A single tryptophan sits at the site we are looking at, on a helix beside a loop of serine, glycine, isoleucine and threonine. It belongs to our target, a rhodanese-like domain-containing protein from the Terrabacteria group.

Here is the target: MLASYEEVKATVEQQANASAVLIDSRSHDRYAGKVEPIDRIAGHIPGAVNYFWKEGLTDGTFKDSDMQRERFAAMNIDQPVIVYCGSGITATPNYIALKQAGYQHVKLYAGSYSDWISYPDNSVE

And here is our starting minibinder, 79 residues long: SFKKFAELEIKLIDVIIDAAKKKEHRKKLRKLRKAFKKLRDDPENLDENMKEVLKGFLEVLEGAEDDAEFYDQTKMLTN

Predicted starting complex, target first:
Amino acid sequence: MLASYEEVKATVEQQANASAVLIDSRSHDRYAGKVEPIDRIAGHIPGAVNYFWKEGLTDGTFKDSDMQRERFAAMNIDQPVIVYCGSGITATPNYIALKQAGYQHVKLYAGSYSDWISYPDNSVE
Amino acid sequence: SFKKFAELEIKLIDVIIDAAKKKEHRKKLRKLRKAFKKLRDDPENLDENMKEVLKGFLEVLEGAEDDAEFYDQTKMLTN
């Protein structure tokens, strides 16, 4: 399933009351705003949590379902999740990892961080 | 829709194929493109098509680890 920009915007506007979790799949340094090699504005979508997509692998191999469930254990398995990255396909590993872990409501925001910052009224954290 | 997402990625991959100098890199990109074509054309098999996209993507990353020019060419895919 894909998440629209409007879905993501609504999730951000709901803040602590949001039912969906936004997951930033980029590296921690990009999430934290310490480096930004591609996009014009450093940071992350407000309220997003960070799960670097490479952490879905162990020794170059995709983690099994138990390992992925442990990785995401801080999140309720029934909770809706929206994954994003910069503007490419690096949200795909987390999309698959969450479904493998048994999350029922997983969406991909294909425009990702690049689309979010293209709107002048949107803030970042 | 995943069809629209896949169409955009196919167009980007075609530009990168045209610029790629090594036959091995073009082969990896064509495999990734094939996975996106399945995603575009077979909406009923979404989960398996996304797994094939992941597999093709990881092969492109492997090729980019040892080649700075290919890394630069593919970084819009890996954003």

Every structure and binding effect here is computed, not measured.

At the start, the binder's third helix lies along target W53, L57, F62 and the helix running from T92 to K99. Its first two helices reach target I89, and its tail meets target R30, I38 and S87. We compare each step with the working design, the best one so far.

## Step 1: Helices one and three

We begin with E9N + F57I + E62R, and predicted affinity increases. Binder N9 stays against target I89, shedding a charge beside that nonpolar side chain, which may help. Binder I57 keeps target W53 and I89 and trades T90 for P93, while R62 finds no lasting partner. We cannot divide the credit, and all three substitutions go forward.

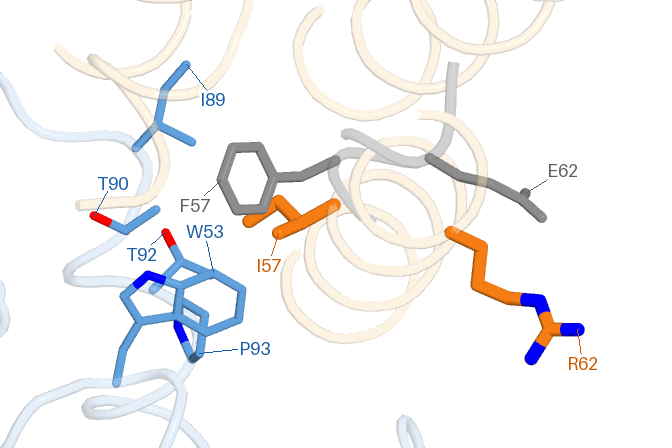
F57I and E62R, with old side chains in gray, new ones in orange, and target W53, I89, T90 and P93 in blue. The close-ups each come from a single predicted structure, whose polar contacts are dashed; the text follows the consensus of the predictions, so the two can differ.

## Step 2: The tail

With T78F + N79L, predicted affinity increases sharply. Both old residues made hydrogen bonds involving backbone, to target W53 and S27 respectively. Now F78 rests against target W53, I89 and T90, and L79 against I38. Burying nonpolar surface probably explains the gain, and this becomes the working design.

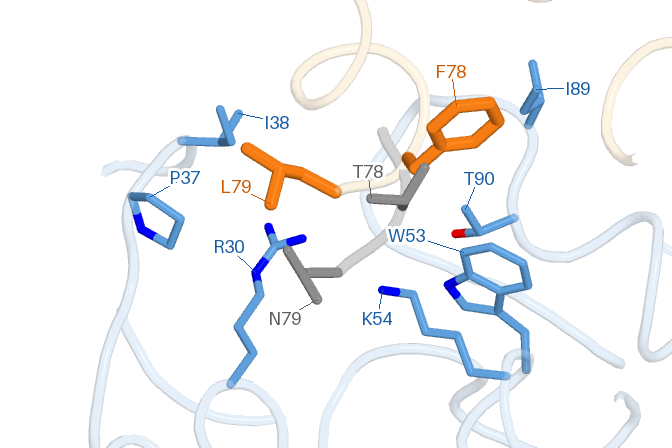
T78F and N79L near target I38, W53, I89 and T90.

## Step 3: A longer acid, a shorter tail residue

D47E + L79V decreases predicted affinity steeply. On helix three, D47 had a salt bridge to target K99 and a hydrogen bond to Y95. Glutamate keeps the charge but loses both, suggesting that reach matters. V79 still meets target I38, though with less surface to offer. We keep neither.

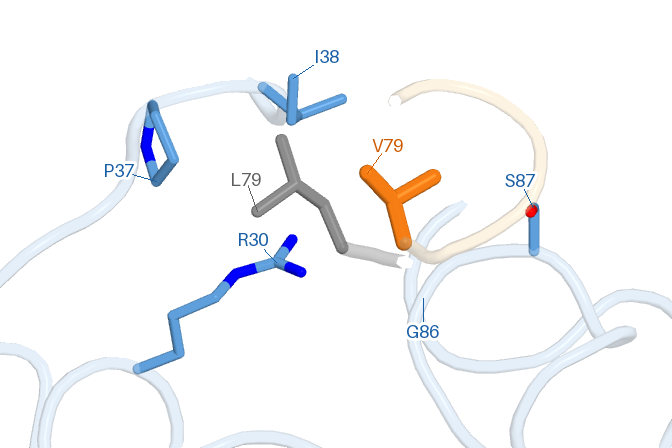
L79V beside target R30, P37 and I38.

## Step 4: Three aromatics

Next comes F5Y + L32F + I57F, and predicted affinity is essentially unchanged. Binder Y5 adds hydrogen bonds to target T92 and the G88 backbone, and F57 reaches target W53. But position 32 loses its faint contact with target I89, and D47 its hydrogen bond to target Y95. Gains and losses may cancel. The working design stands.

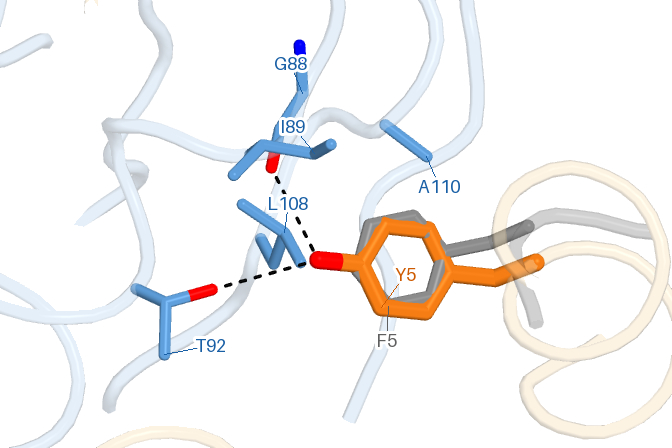
F5Y near target G88, T92 and A110, with the old binder laid onto the new pose.

## Step 5: A charge reversal and an amide

Predicted affinity decreases greatly with R62E + L79Q. Binder R62 only brushed target G60, and E62 has no stable contact. Q79 stays on target I38 and adds hydrogen bonds to R30 and G86, while binder M76 leaves I38. Those bonds may not repay the cost of taking polar groups out of water, or the charge reversal may be responsible. Both are dropped.

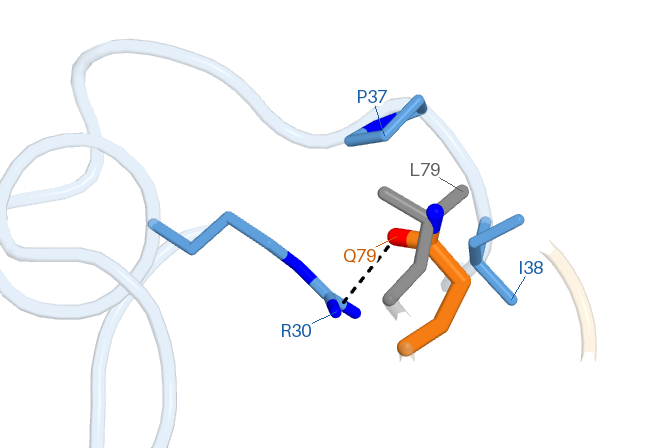
L79Q with target R30, P37 and I38.

## Step 6: Two smaller, one larger

N9S + M50G + L61F brings a large decrease in predicted affinity. Binder M50 lay among target T92, Y95, I96 and L108, and glycine hardly reaches that patch. It also tends to destabilize helices, making it our likeliest suspect. S9 contacts target I89, and F61 adds target K54 to W53, but nothing is retained.

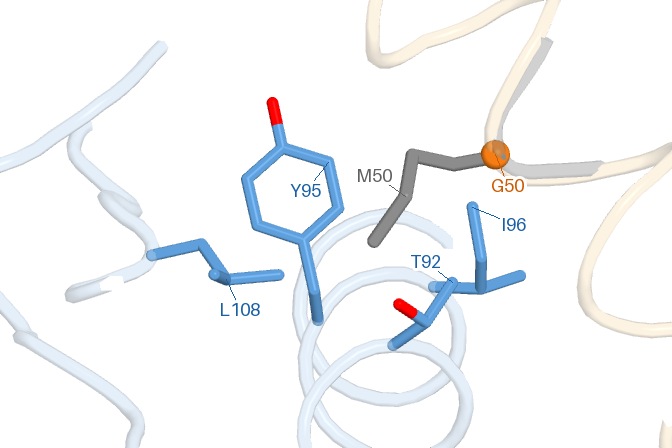
M50G facing target T92, Y95, I96 and L108.

## Step 7: Late in helix three

For L58W + R62L, predicted affinity decreases heavily. Binder L58 had rested on target L57, with R62 near target G60. The variant cannot be placed reliably, so we have no new contacts to explain the result. We set it aside.

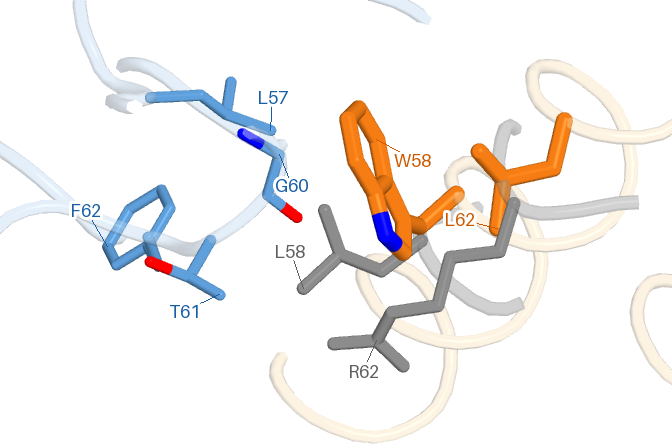
L58W and R62L, shown with target L57, G60 and F62.

## Step 8: A leucine in, a leucine out

M50L + L61N leaves predicted affinity about where it was. Binder L50 holds target Y95 and I96 but gives up T92 and L108. N61 stays against target W53 and adds a hydrogen bond to K54, perhaps compensating. We stay with the working design.

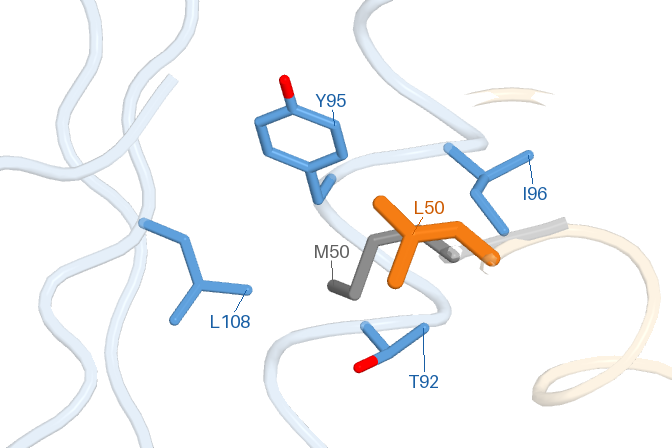
M50L among target T92, Y95, I96 and L108.

## Step 9: Methionine and histidine

Now take L58M + F78H: predicted affinity decreases markedly. Binder M58 keeps target L57 and adds T61. The tail rearranges, with H78 leaving target W53, I89 and T90 for I38 and S87, while L79 moves from target I38 to W53. The more polar ring plausibly suits phenylalanine's niche poorly. Neither substitution survives.

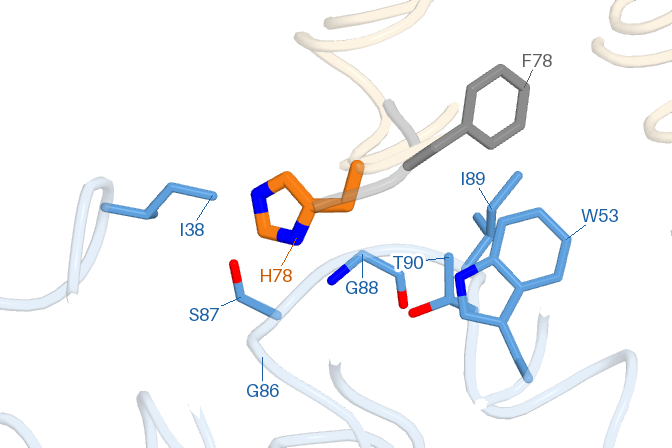
F78H amid target I38, W53, S87 and I89.

## Step 10: An amide and an isomer

With K51Q + L79I, predicted affinity decreases. On helix three, Q51 engages target I96 more fully than lysine did. I79 keeps target I38 and gains a backbone hydrogen bond with R30. These contacts don't explain the loss, and the pair is discarded.

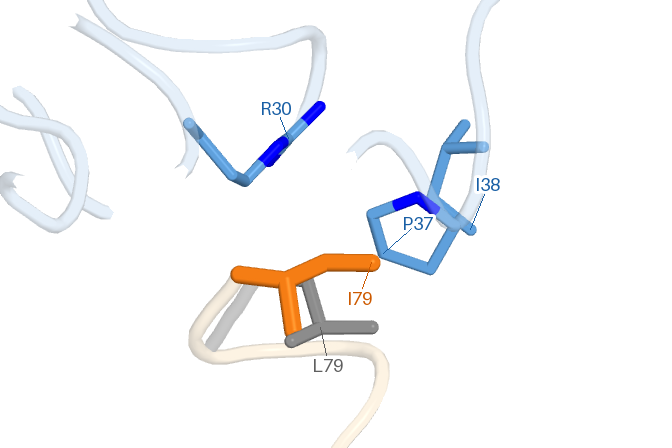
L79I next to target R30, P37 and I38.

## Step 11: Along helix three

L46I + K51Y + L58F decreases predicted affinity substantially. Binder L46 covered target M1 and L2, and isoleucine lets go of them. Y51, like lysine, only grazes target I96. F58 adds target F62 to L57, but binder M50 loses target L108. The lost packing may outweigh the new, and the working design is unchanged.

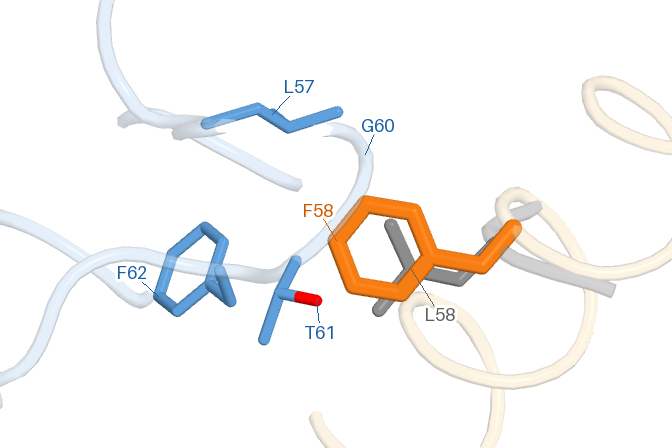
L58F alongside target L57 and F62.

## Step 12: Helices two and three

Predicted affinity increases with F36M + I57F. Binder M36 keeps phenylalanine's contact with target I89. F57 holds target I89 and P93 and exchanges T92 for W53 and T90, while binder F78 leaves T90 and L79 gains target P37. The same I57F brought no net gain in step 4, so its companions seem to matter. Both substitutions join the working design.

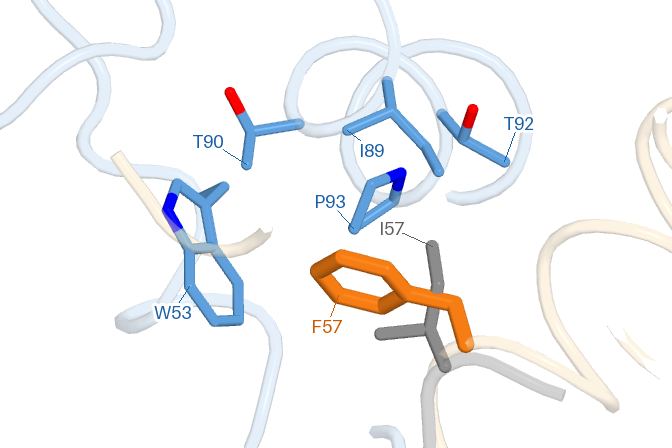
I57F among target W53, I89, T90 and P93.

## Step 13: Helix one

F5Y + L8E increases predicted affinity. Binder F5 touched target S87, G88, I89 and A110; tyrosine keeps G88 and A110, without the hydrogen bonds of step 4. Position 8 makes no persistent contact before or after. The contacts offer no clear reason for the gain, but we carry both forward.

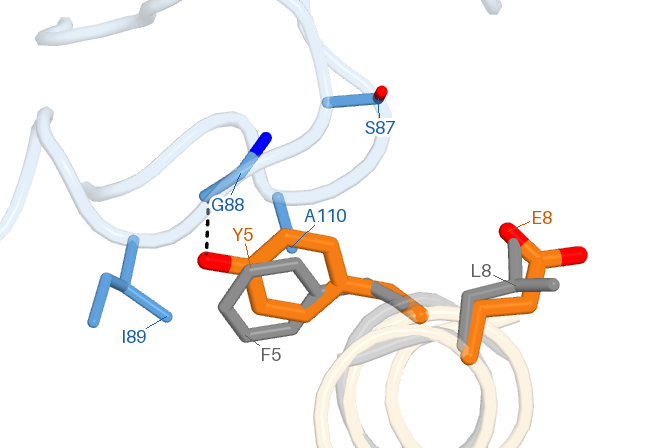
F5Y and L8E with target S87, G88, I89 and A110.

## Step 14: Two new charges

On making L32R + L79E, we see predicted affinity decrease sharply. On helix two, L32 now lies against target I89, which arginine scarcely reaches. E79 forms a salt bridge with target R30 and keeps I38 but loses P37, and binder N9 loses its hydrogen bond to target S87. The ion pair apparently cannot offset these losses, so both leucines stay.

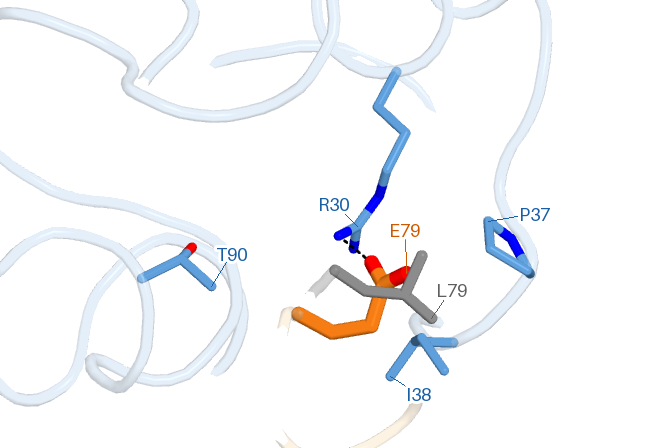
L79E near target R30, P37, I38 and T90.

## Step 15: Exchanging polarity

N9L + L32Q produces a steep decrease in predicted affinity. Binder N9 hydrogen-bonded to the backbone of target S87 and nestled against G88 and I89. A leucine side chain cannot make that bond, and it only skims the loop. Q32 also loses target I89. Either change could loosen the hold on this loop, and neither is kept.

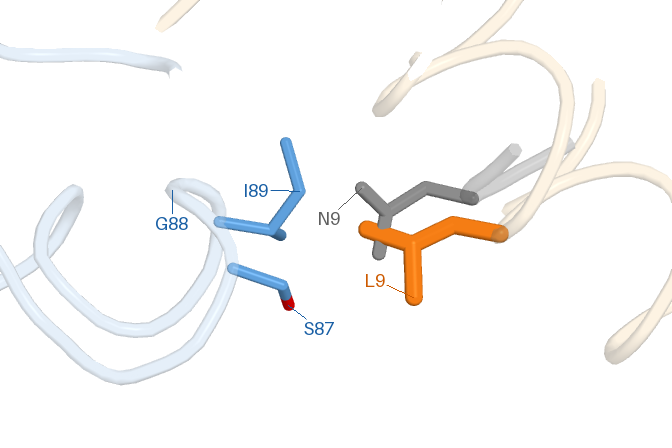
N9L beside target S87, G88 and I89.

## Step 16: Two reversions

M36F + R62E restores two starting residues, and predicted affinity decreases. Binder position 36 touches target I89 either way, and position 62 has no regular partner either way. Methionine's flexibility or longer-range electrostatics might matter, but the contacts cannot tell us. We retain M36 and R62.

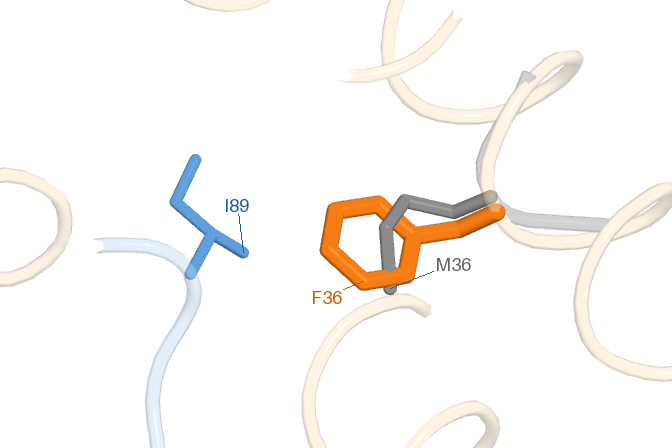
M36F with target I89.

## Step 17: Two valines

Predicted affinity decreases greatly under F57V + R62V. Binder F57 spanned target W53, I89, T90 and P93, whereas valine reaches only I89. Neighbouring L58 loses target F62, and position 62 remains unengaged. Valine probably underfills the ring's space, though losing arginine may contribute. The working design holds.

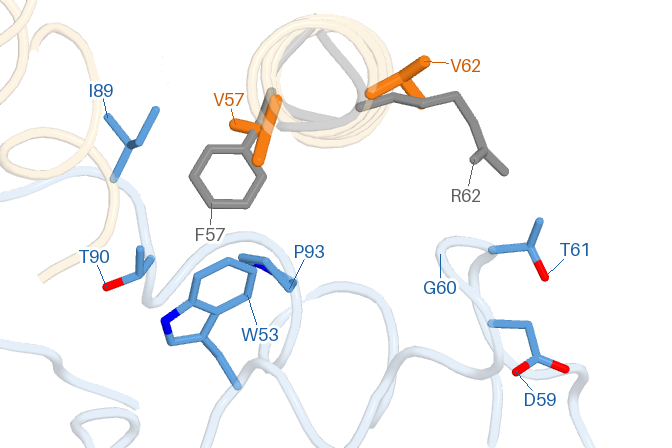
F57V and R62V with target W53, I89, T90 and P93.

## Step 18: Across three helices

Y5R + L61I + L77V decreases predicted affinity by a wide margin. Binder R5 leaves target G88 and A110 for hydrogen bonds with S114 and the G111 backbone, and N9 loses its bond to target S87. I61 still meets target W53, and position 77 stays marginal. That points tentatively to the arginine. None is adopted.

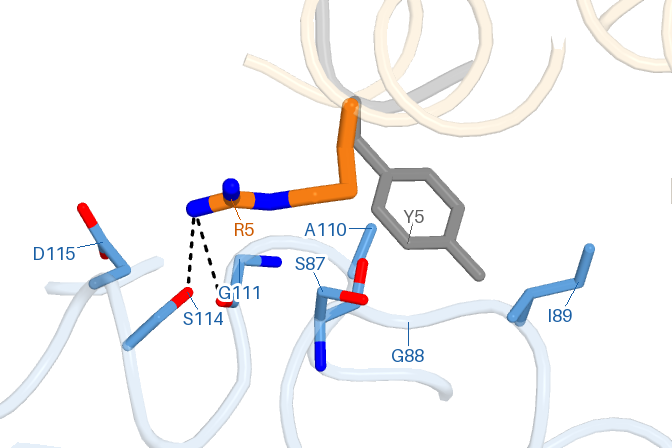
Y5R near target G88, A110, G111 and S114.

## Step 19: Tyrosine and proline

With R62Y + F78P, predicted affinity decreases drastically. Binder F78 lay against target W53 and made a backbone hydrogen bond with it, while R62 had no fixed partner. Proline removes the aromatic ring and may distort helix four, but without a trustworthy model of this complex, that is conjecture. We keep neither.

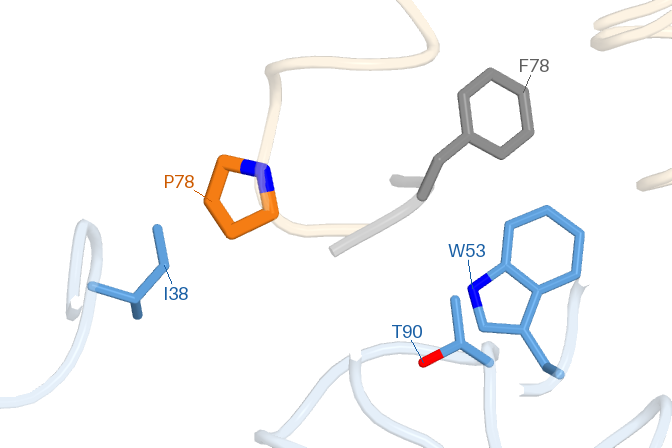
F78P near target I38, W53 and T90, with the variant laid onto the earlier design's pose.

## What the predictions favor

The best design overall comes from step 13, with predicted affinity far above the start. It carries F5Y + L8E + E9N + F36M + E62R + T78F + N79L, and position 57 is back to phenylalanine.

Here is its sequence: SFKKYAEENIKLIDVIIDAAKKKEHRKKLRKLRKAMKKLRDDPENLDENMKEVLKGFLEVLRGAEDDAEFYDQTKMLFL

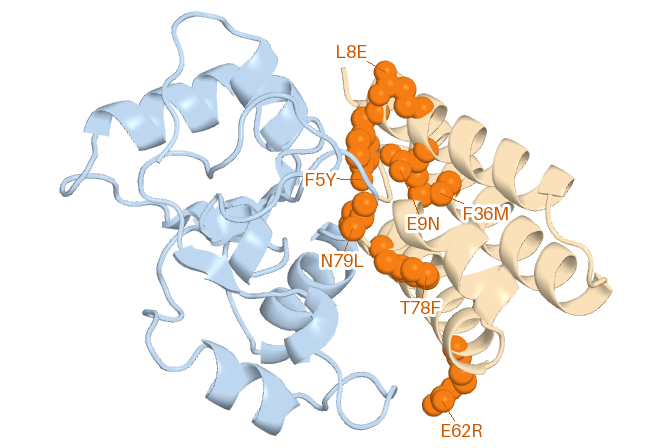
The final complex, with the target in pale blue, the binder in pale orange, and side chains that differ from the start as orange spheres.

So what does this target want? No substitution was tested alone, so preferences at single positions are inferences. The predictions favor a nonpolar face on helix three: F57 between target W53 and P93, L46 on target M1 and L2, and methionine or perhaps leucine at 50 against target Y95. Binder L54, L58 and L61 extend that face, and the short acid D47 pairs with target K99.

Around target I89, they favor nonpolar L32 and M36, a small amide at 9 to bond with the target's S87 backbone, and an aromatic ring at 5 over target G88 and A110. In the tail, they favor F78 on target W53 and L79 on target P37 and I38. Arginine at binder position 62 is worth keeping, though contacts don't say why.

They argue against glycine at binder position 50, valine at 57, a longer acid at 47, replacing L58 or F78, and trading nonpolar packing at 5 or 79 for new hydrogen bonds or a salt bridge.